Side-chain changes in a nanobody against a nucleotidyltransferase domain

The target, a nucleotidyltransferase domain-containing protein from a Candidatus Rokubacteria bacterium: MSLSAPATTRARALERVREIIFQVLDDRDVRVYLFGSSVTGRVRRSSDIDVAIDPLHVHTFPSALLAELRERLEESEVPYDVDIVDLSVASPEIRARIEREGLLWRG

The starting nanobody (VHH): QVQLVESGGGLVQPGGSLRLSCAASGFTLSDYYMSWVRQAPGEGFEWVSSIDGGGIAYDGDSAKGRFTTSRDDAKNTLYLQMSNLQPEDTGVYYCATLDLDPDLGLPSSWGQGTQVTVSS

Computed backbone of the complex, before any changes:
């Protein structure tokens, strides 16, 4: 008997997103952060959930794995847009802000 | 008005245990997905654990095998039982809801936090 159904729906979406991301990434050495649009310094409203990934032992995140991750999230029942940011190609400024202000989910 | 008040932090030796509490008012905890989040000195925020309305707990890397999240619906209180504490567990622990800040994807209702210090 929830009094704030929309807020509860977002929490379920966040957990589903986490499950999908962790499943696709499996045991790889990748850090995962949850962050908001204000962290990137951009005014962006197409995305409700922003996730950053940081591949710790490779120069770039494998493009096929990134494509699979986005496809799984697009096909999911999650009623929010999910944006995936690859920190390996992000500016040092954006990386530092996400590392300081984001919520470390894994790594 | 929503309020979350953490308590139970303190100074403990490595290997020790603490139980943190989060008393909620203004809303019913079991209607929400509740989380524990921590911040070590000079560091960003780290997800520790969550518990859903049905009482199913989800643990982050730091919590697996050592911390247990539970809820007492009669007292409207969330708990974090921590065991085998180590210096790297030092930080401020917050209870929070993740579903009240859609712009950031971060908990939007936070308590003031309770300090946990693990030091020999």
């Amino acid at each position: 008997m929830s009094l704030s159904a929309p807020a509860t729906t977002r929490a379920r979406a966040l957990e589903r997103v986490r499950e999908i991301i962790f499943q696709v990434l499996d045991d790889r050495d990748v850090r995962v952060y949850l962050f908001g649009s204000s962290v990137t310094g951009r005014v962006r409203r197409s995305s409700d959930i922003d996730v950053a990934i940081d591949p710790l032992h490779v120069h770039t995140f494998p493009s096929a794995l990134l494509a699979e991750l986005r496809e799984r999230l697009e096909e999911s029942e999650v009623p929010y847009d999910v944006d995936i940011v690859d920190l390996s190609v992000a500016s040092p400024e954006i990386r530092a802000r996400i590392e300081r202000e984001g919520l470390l989910w894994r790594g | 008005q929503v309020q979350l008040v953490e308590s139970g932090g303190g100074l403990v030796q490595p290997g020790g245990s603490l139980r943190l509490s989060c008393a909620a008012s203004g809303f019913t905890l079991s209607d929400y997905y509740m989380s524990w989040v921590r911040q070590a000195p000079g560091e960003g925020f780290e997800w520790v654990s969550s518990i859903d309305g049905g009482g199913i707990a989800y643990d982050g890397d730091s919590a697996k095998g050592r911390f247990t999240t539970s809820r007492d619906d009669a007292k409207n209180t969330l708990y974090l039982q921590m065991s085998n504490l180590q210096p790297e567990d030092t930080g401020v622990y917050y209870c929070a809801t993740l579903d009240l800040d859609p712009d950031l994807g971060l908990p939007s209702s936070w308590g003031q936090g309770t300090q946990v210090t693990v030091s020999s």

The site combined a target helix carrying A11, L14, E15 and R18, a strand carrying L103 to W105, and a stretch from L34 to S38. At the start, nanobody Y33 in CDR1 and Y58 in CDR2 lay against target E15. Framework residues V37, F45 and W47 covered target L103, and the backbones of F45 and W47 hydrogen-bonded to target L104. In CDR3, L98 and D99 met the helix, while D103 reached target S37.

Residues are numbered sequentially along each chain, not by an antibody scheme, and all changes were in the nanobody. Every structure and binding effect here came from a prediction model, not from measurement. Each candidate was compared with the working design, the best up to that point.

The first candidate, Y33R with L98K, was predicted to bind much more weakly. Y33 had packed on target A11 and E15 and hydrogen-bonded to E15, while L98 had rested on target L14. No reliable pose emerged. Arginine could in principle pair with E15, but trading a ring and a hydrophobic chain for positive charges may have suited this partly nonpolar helix poorly.

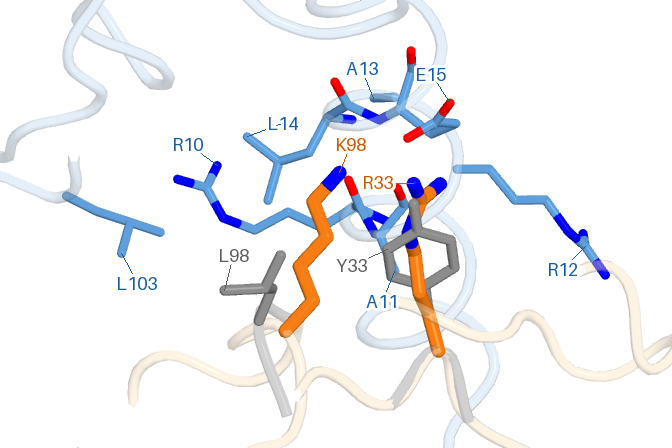
Y33R and L98K laid onto the earlier pose near target A11, L14 and E15, with old side chains gray, new ones orange and target residues blue. Throughout, dashed lines are the polar contacts of just the one model drawn; the text goes by what most predictions agree on, which may be fewer bonds.

Combining D99S, D103Y and G105Q in CDR3 also gave much weaker predicted binding. D99 had lain against target T8 and R10, D103 had made a backbone hydrogen bond with target S37, and G105 had grazed target L34 to G36. The model could not place this candidate with confidence, so the cause remained unclear.

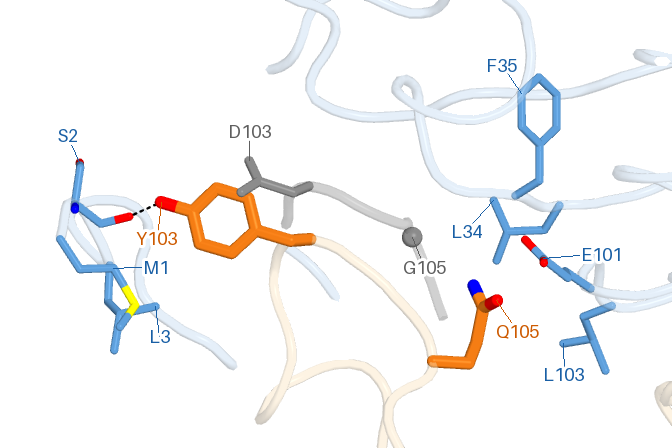
D103Y and G105Q near target L34, F35 and L103.

With D31E, Y58G and L98F, the nanobody was predicted to bind more weakly. Position 31 made no steady contact either way. F98 kept target L14 and added target L103, but glycine at 58 gave up the packing on target E15, and Y33 lost its hydrogen bond there. The losses around E15 plausibly outweighed the added hydrophobic contact.

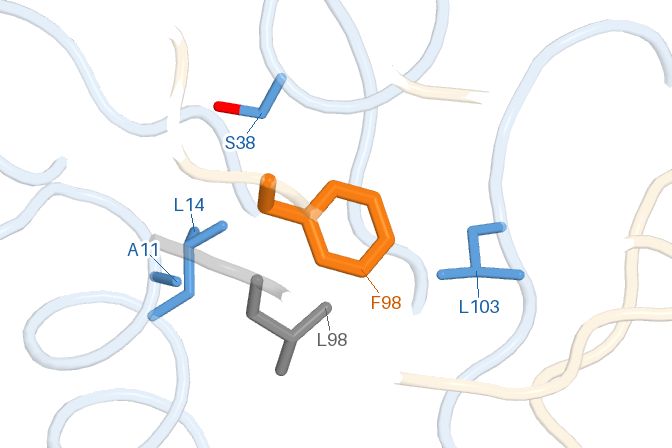
L98F beside target L14 and L103.

Y32T with D99W left predicted binding about the same. Neither residue at 32 held the target. Tryptophan at 99 left target T8 and R10 for A11 and L14, the pose shifted, and nanobody P102 met target V43. New nonpolar packing may have offset the lost contacts. Neither change was kept.

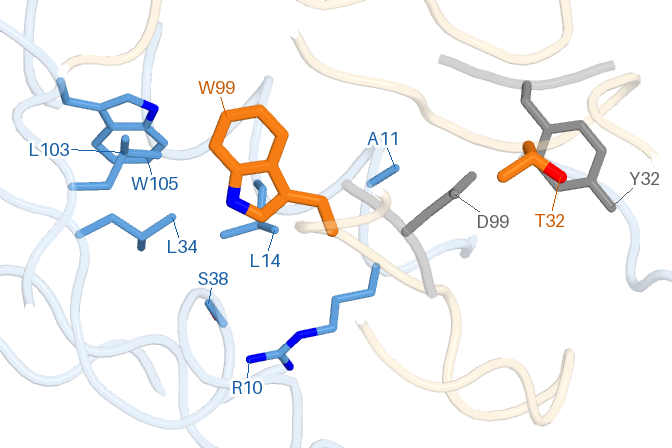
D99W and Y32T, with target R10, A11 and L14.

The candidate carrying Y58S, D99N and G105I was predicted to bind more weakly. Serine only brushed target E15 and R18, probably being too short to replace the ring. In a shifted pose, N99 left target T8 and R10 and merely grazed V43, while I105 found no steady partner. A new contact between nanobody P102 and target R44 apparently did not compensate.

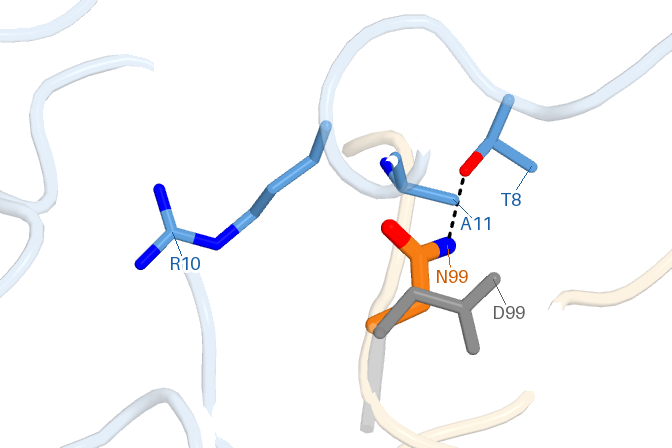
D99N near target T8, R10 and A11, with the old nanobody laid onto the new pose.

A57T, L104P and P107R together were predicted to bind more tightly. Positions 57 and 107 had no steady contacts before or after. Leucine at 104 had only skimmed target F35, G36 and S38, whereas proline packed on target L34, F35 and L103. Next to it, nanobody D103 gained packing on target G36 and hydrogen bonds to the backbone of S37 and S38. Proline restricts its own backbone and may have set the loop against this patch, though it was not tested alone. All three changes entered the working design.

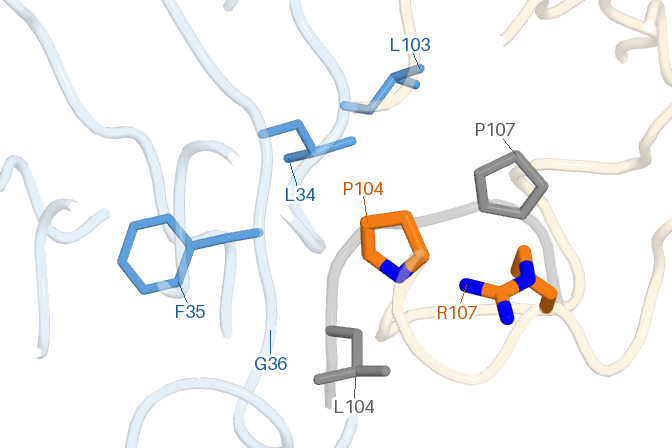
L104P and P107R with target L34, F35, G36 and L103, the old nanobody laid onto the new pose.

Adding Y32N, G105L and L106A also gave tighter predicted binding. Glycine at 105 had barely reached target S38 and E101, but leucine packed on target F35, G102 and L103. Position 32 remained without steady contact, A106 gave up a faint touch on target S38, and nanobody D103 lost its bond to the target S37 backbone. Covering more hydrophobic surface at 105 was the likeliest source of the gain. All three changes were carried forward.

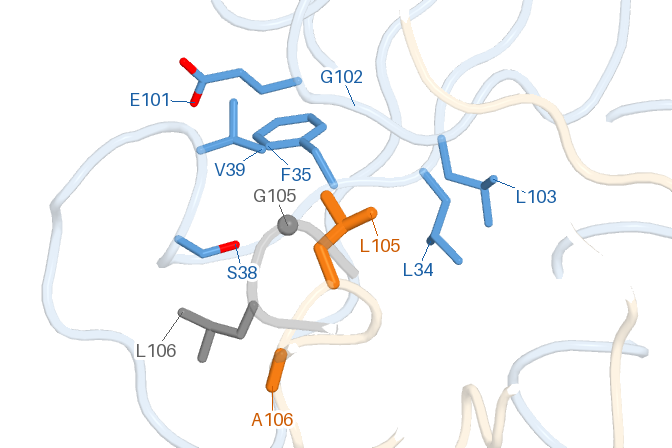
G105L and L106A near target F35, S38, G102 and L103.

On this new working design, L98G, D99L and D101V were predicted to weaken binding greatly. L98 had by now settled on target L103, a contact that glycine lost. D99 had hydrogen-bonded to target T8 and packed on R10 and A11, while leucine lay on A11 and L14. V101 reached target R18 and W105, but the pose shifted, and nanobody P102 and D103 lost their hydrogen bonds to target R10 and S38. The new nonpolar contacts seemed to come at the cost of the loop's polar anchors.

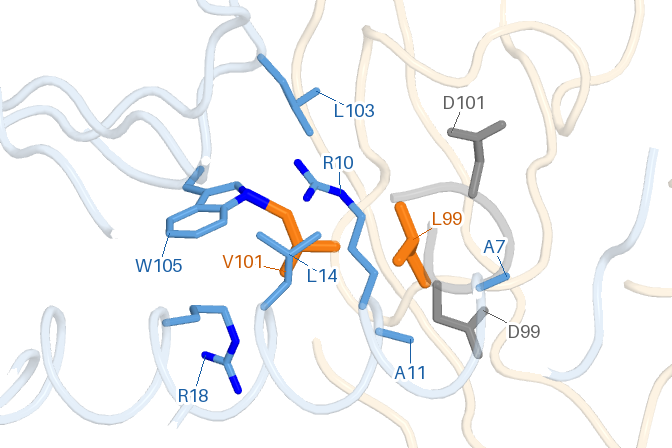
D99L and D101V with target R10, A11, L14, R18 and W105, the old nanobody laid onto the new pose.

Weaker binding was predicted for Y33M, Y58I and D101L. Isoleucine at 58 still packed on target E15, but methionine at 33, with no hydroxyl to offer E15, only grazed target A7. Position 101 traded a faint contact with target R10 for faint ones with L14 and L103. The pose moved, and nanobody P102 and D103 again lost hydrogen bonds to the target.

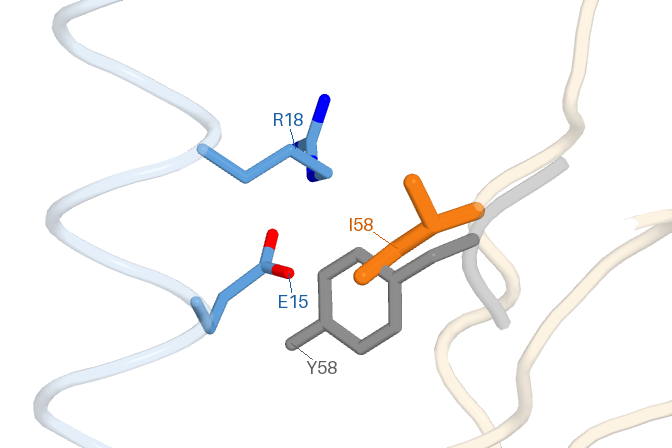
Y58I beside target E15 and R18.

The pair D101Q and P102H was predicted to bind far more weakly. D101 had only brushed target R10, and the P102 backbone had hydrogen-bonded to it. Neither replacement held the target. As the pose shifted, hydrogen bonds from nanobody D61, D99 and D103 to target G107, T8 and S38 disappeared. Such widespread losses suggested that the original pair helped shape CDR3.

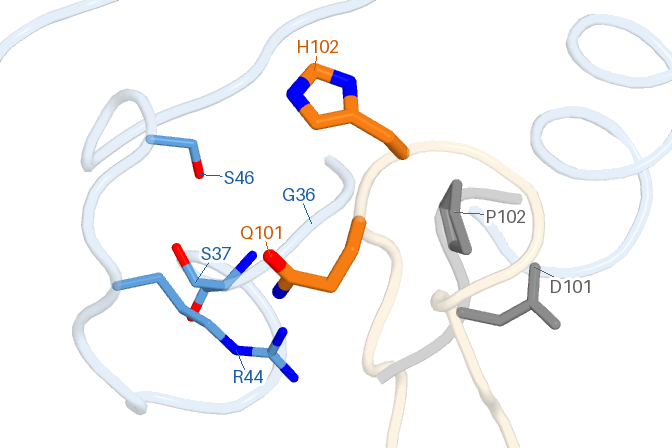
D101Q and P102H with target G36, S37, R44 and S46, the old nanobody laid onto the new pose.

G54D, D103L and P104K made a candidate predicted to bind more weakly. Position 54 in CDR2 went from skimming the target's N-terminal tail to forming a salt bridge with its R12. However, leucine at 103 could not reproduce the aspartate's hydrogen bonds to the backbone and side chain of target S38, and lysine at 104 lost the proline's packing on target L34 and F35. The pose shifted, and nanobody D61 and D99 also lost hydrogen bonds. The salt bridge apparently could not repay these losses.

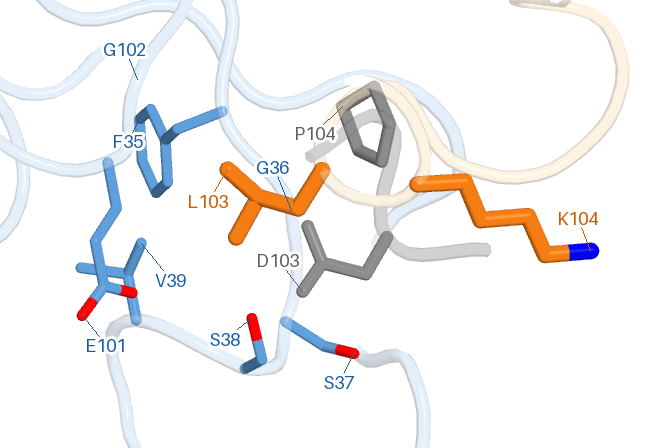
D103L and P104K near target F35, G36, S37 and S38, the old nanobody laid onto the new pose.

For Y33K with D99L, the prediction was much weaker binding. The changes removed the side chains that had hydrogen-bonded to target E15 and T8, both of which also packed on A11. No dependable pose was found, perhaps because the hold on the helix loosened from both positions at once.

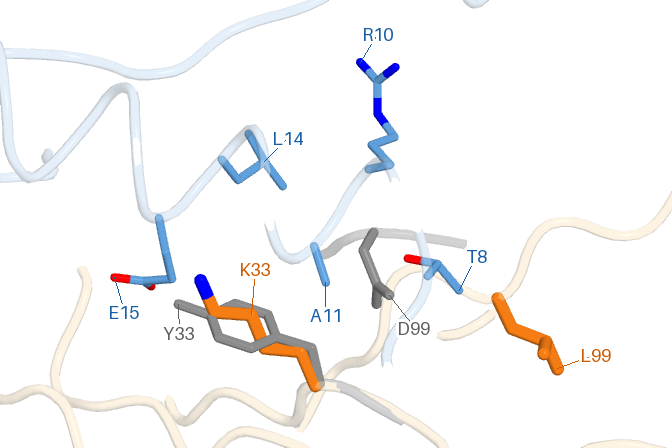
Y33K and D99L laid onto the earlier pose near target T8, A11 and E15.

D31R, Y33M and L98Q were likewise predicted to bind much more weakly. R31 lost the aspartate's light touch on target P6 and A7. M33 packed on target E15 without a hydrogen bond, and polar Q98 left target L103 for A11. In the shifted pose, the unchanged nanobody D99 lost its contacts with target T8, R10 and A11, so the disruption spread beyond the changed positions.

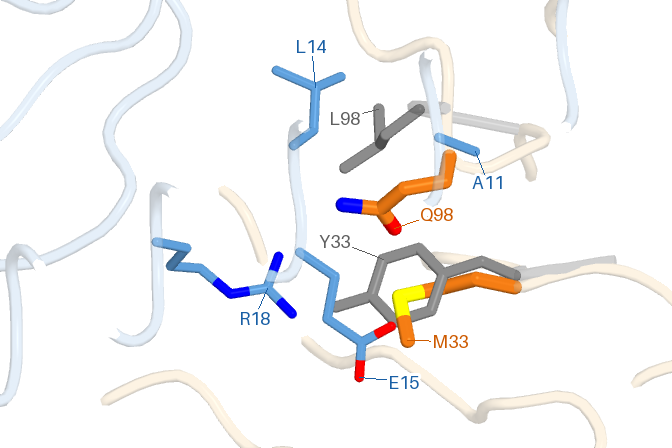
Y33M and L98Q near target A11, L14 and E15, the old nanobody laid onto the new pose.

The conservative changes F27Y in CDR1 and D52E in CDR2 were predicted to tighten binding. Position 27 had no steady contact with either ring, and glutamate at 52 lost the aspartate's slight touch on target S4. These contacts did not explain the gain. Both changes joined the working design.

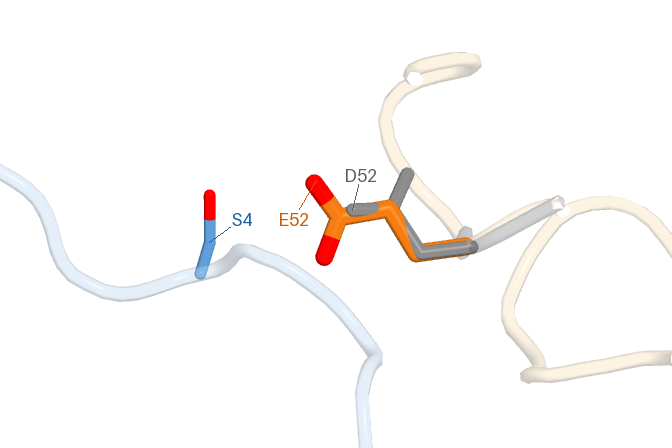
D52E near target S4.

With Y33N and Y58N, predicted binding became far weaker, and the model found no trustworthy pose. Y33 had covered target A11 and E15, and Y58 had covered E15 and R18. Asparagine can form hydrogen bonds, but it probably lacked the reach and flat surface that let the tyrosines lie against these long charged side chains.

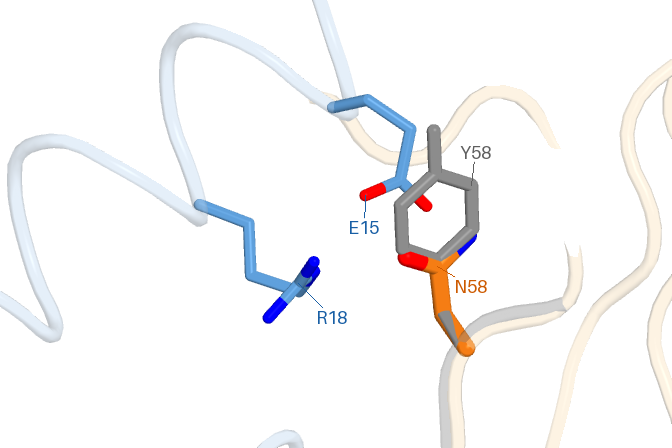
Y58N laid onto the earlier pose beside target E15 and R18.

The combination of D31E, Y58K and L105I was predicted to bind much more weakly, again without a reliable pose. D31 had packed on target P6, Y58 on E15 and R18, and L105 on F35, G102 and L103. Lysine may have been repelled by target R18, and isoleucine, which branches nearer the backbone, may have fitted less well than leucine. Their effects could not be separated.

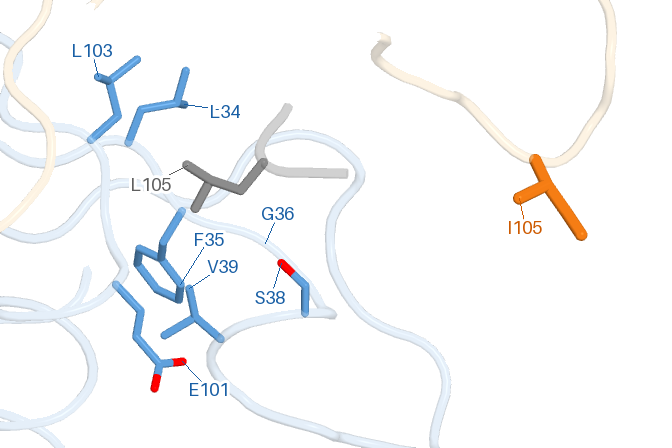
L105I laid onto the earlier pose near target F35, E101 and L103.

Y33R with P102N gave far weaker predicted binding. Arginine kept the packing on target A11 but did not engage E15, despite the opposite charge. P102 had by this stage only grazed target R10 and D48, while asparagine made a backbone hydrogen bond to target R44 and packed on S46. Meanwhile, nanobody D61 and D99 lost their hydrogen bonds and L98 left target L103, which probably cost more than the new contacts gave.

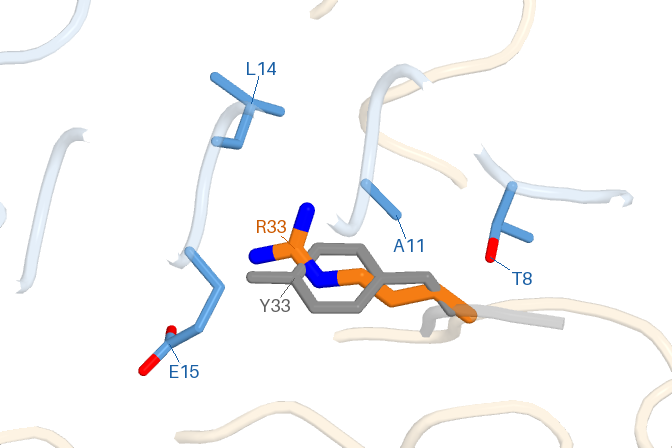
Y33R near target A11, L14 and E15.

D99L with L105S was predicted to bind much more weakly. L99 lay on target A11, L14 and E15 without the hydrogen bond to T8, and small, polar S105 lost the packing on target F35, G102 and L103. The pose shifted, bringing nanobody L100 and P102 onto hydrophobic target residues, while L98 lost target L103 and D103 lost target G36 and the S38 backbone. Hydrophobic contact elsewhere did not appear to replace the original fit.

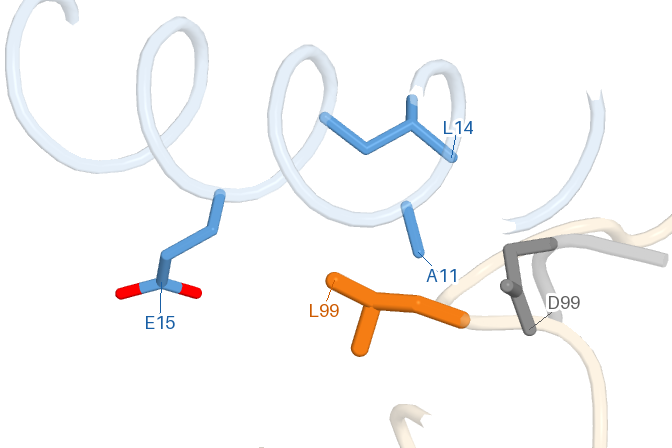
D99L near target A11, L14 and E15, the old nanobody laid onto the new pose.

The best design overall carried F27Y, Y32N, D52E, A57T, L104P, G105L, L106A and P107R. It had a confidently modelled interface and was predicted to bind far more tightly than the start.

Its sequence: QVQLVESGGGLVQPGGSLRLSCAASGYTLSDNYMSWVRQAPGEGFEWVSSIEGGGITYDGDSAKGRFTTSRDDAKNTLYLQMSNLQPEDTGVYYCATLDLDPDPLARSSWGQGTQVTVSS

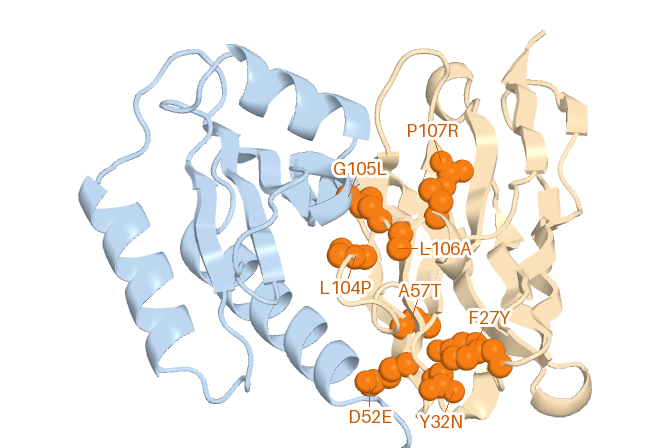
The whole final complex, with the target pale blue, the nanobody pale orange and side chains that differ from the start as orange spheres.

Because changes came in groups, the preferences at single positions remained inferences. On the target helix, the predictions favored tyrosines at nanobody positions 33 and 58, packing around E15 with a hydrogen bond from Y33. Every candidate that replaced either was predicted to bind more weakly. Aspartate at 99 suited target T8 and R10, although a candidate with tryptophan there held level in a different pose.

Around target L34, F35 and L103, the predictions favored hydrophobic side chains: L98, P104 and L105 from CDR3, with framework V37, F45 and W47. Polar anchors bordered this patch, namely nanobody D103 on target S38, D61 on the target G107 backbone, and the framework's backbone bonds to target L104.

The predictions argued against shrinking the tyrosines or swapping them for positive charges, against polar or charged side chains at 98, 104 and 105, and against replacing D101, P102 or D103. They favored adding close packing while the existing pose and most of its hydrogen bonds stayed in place.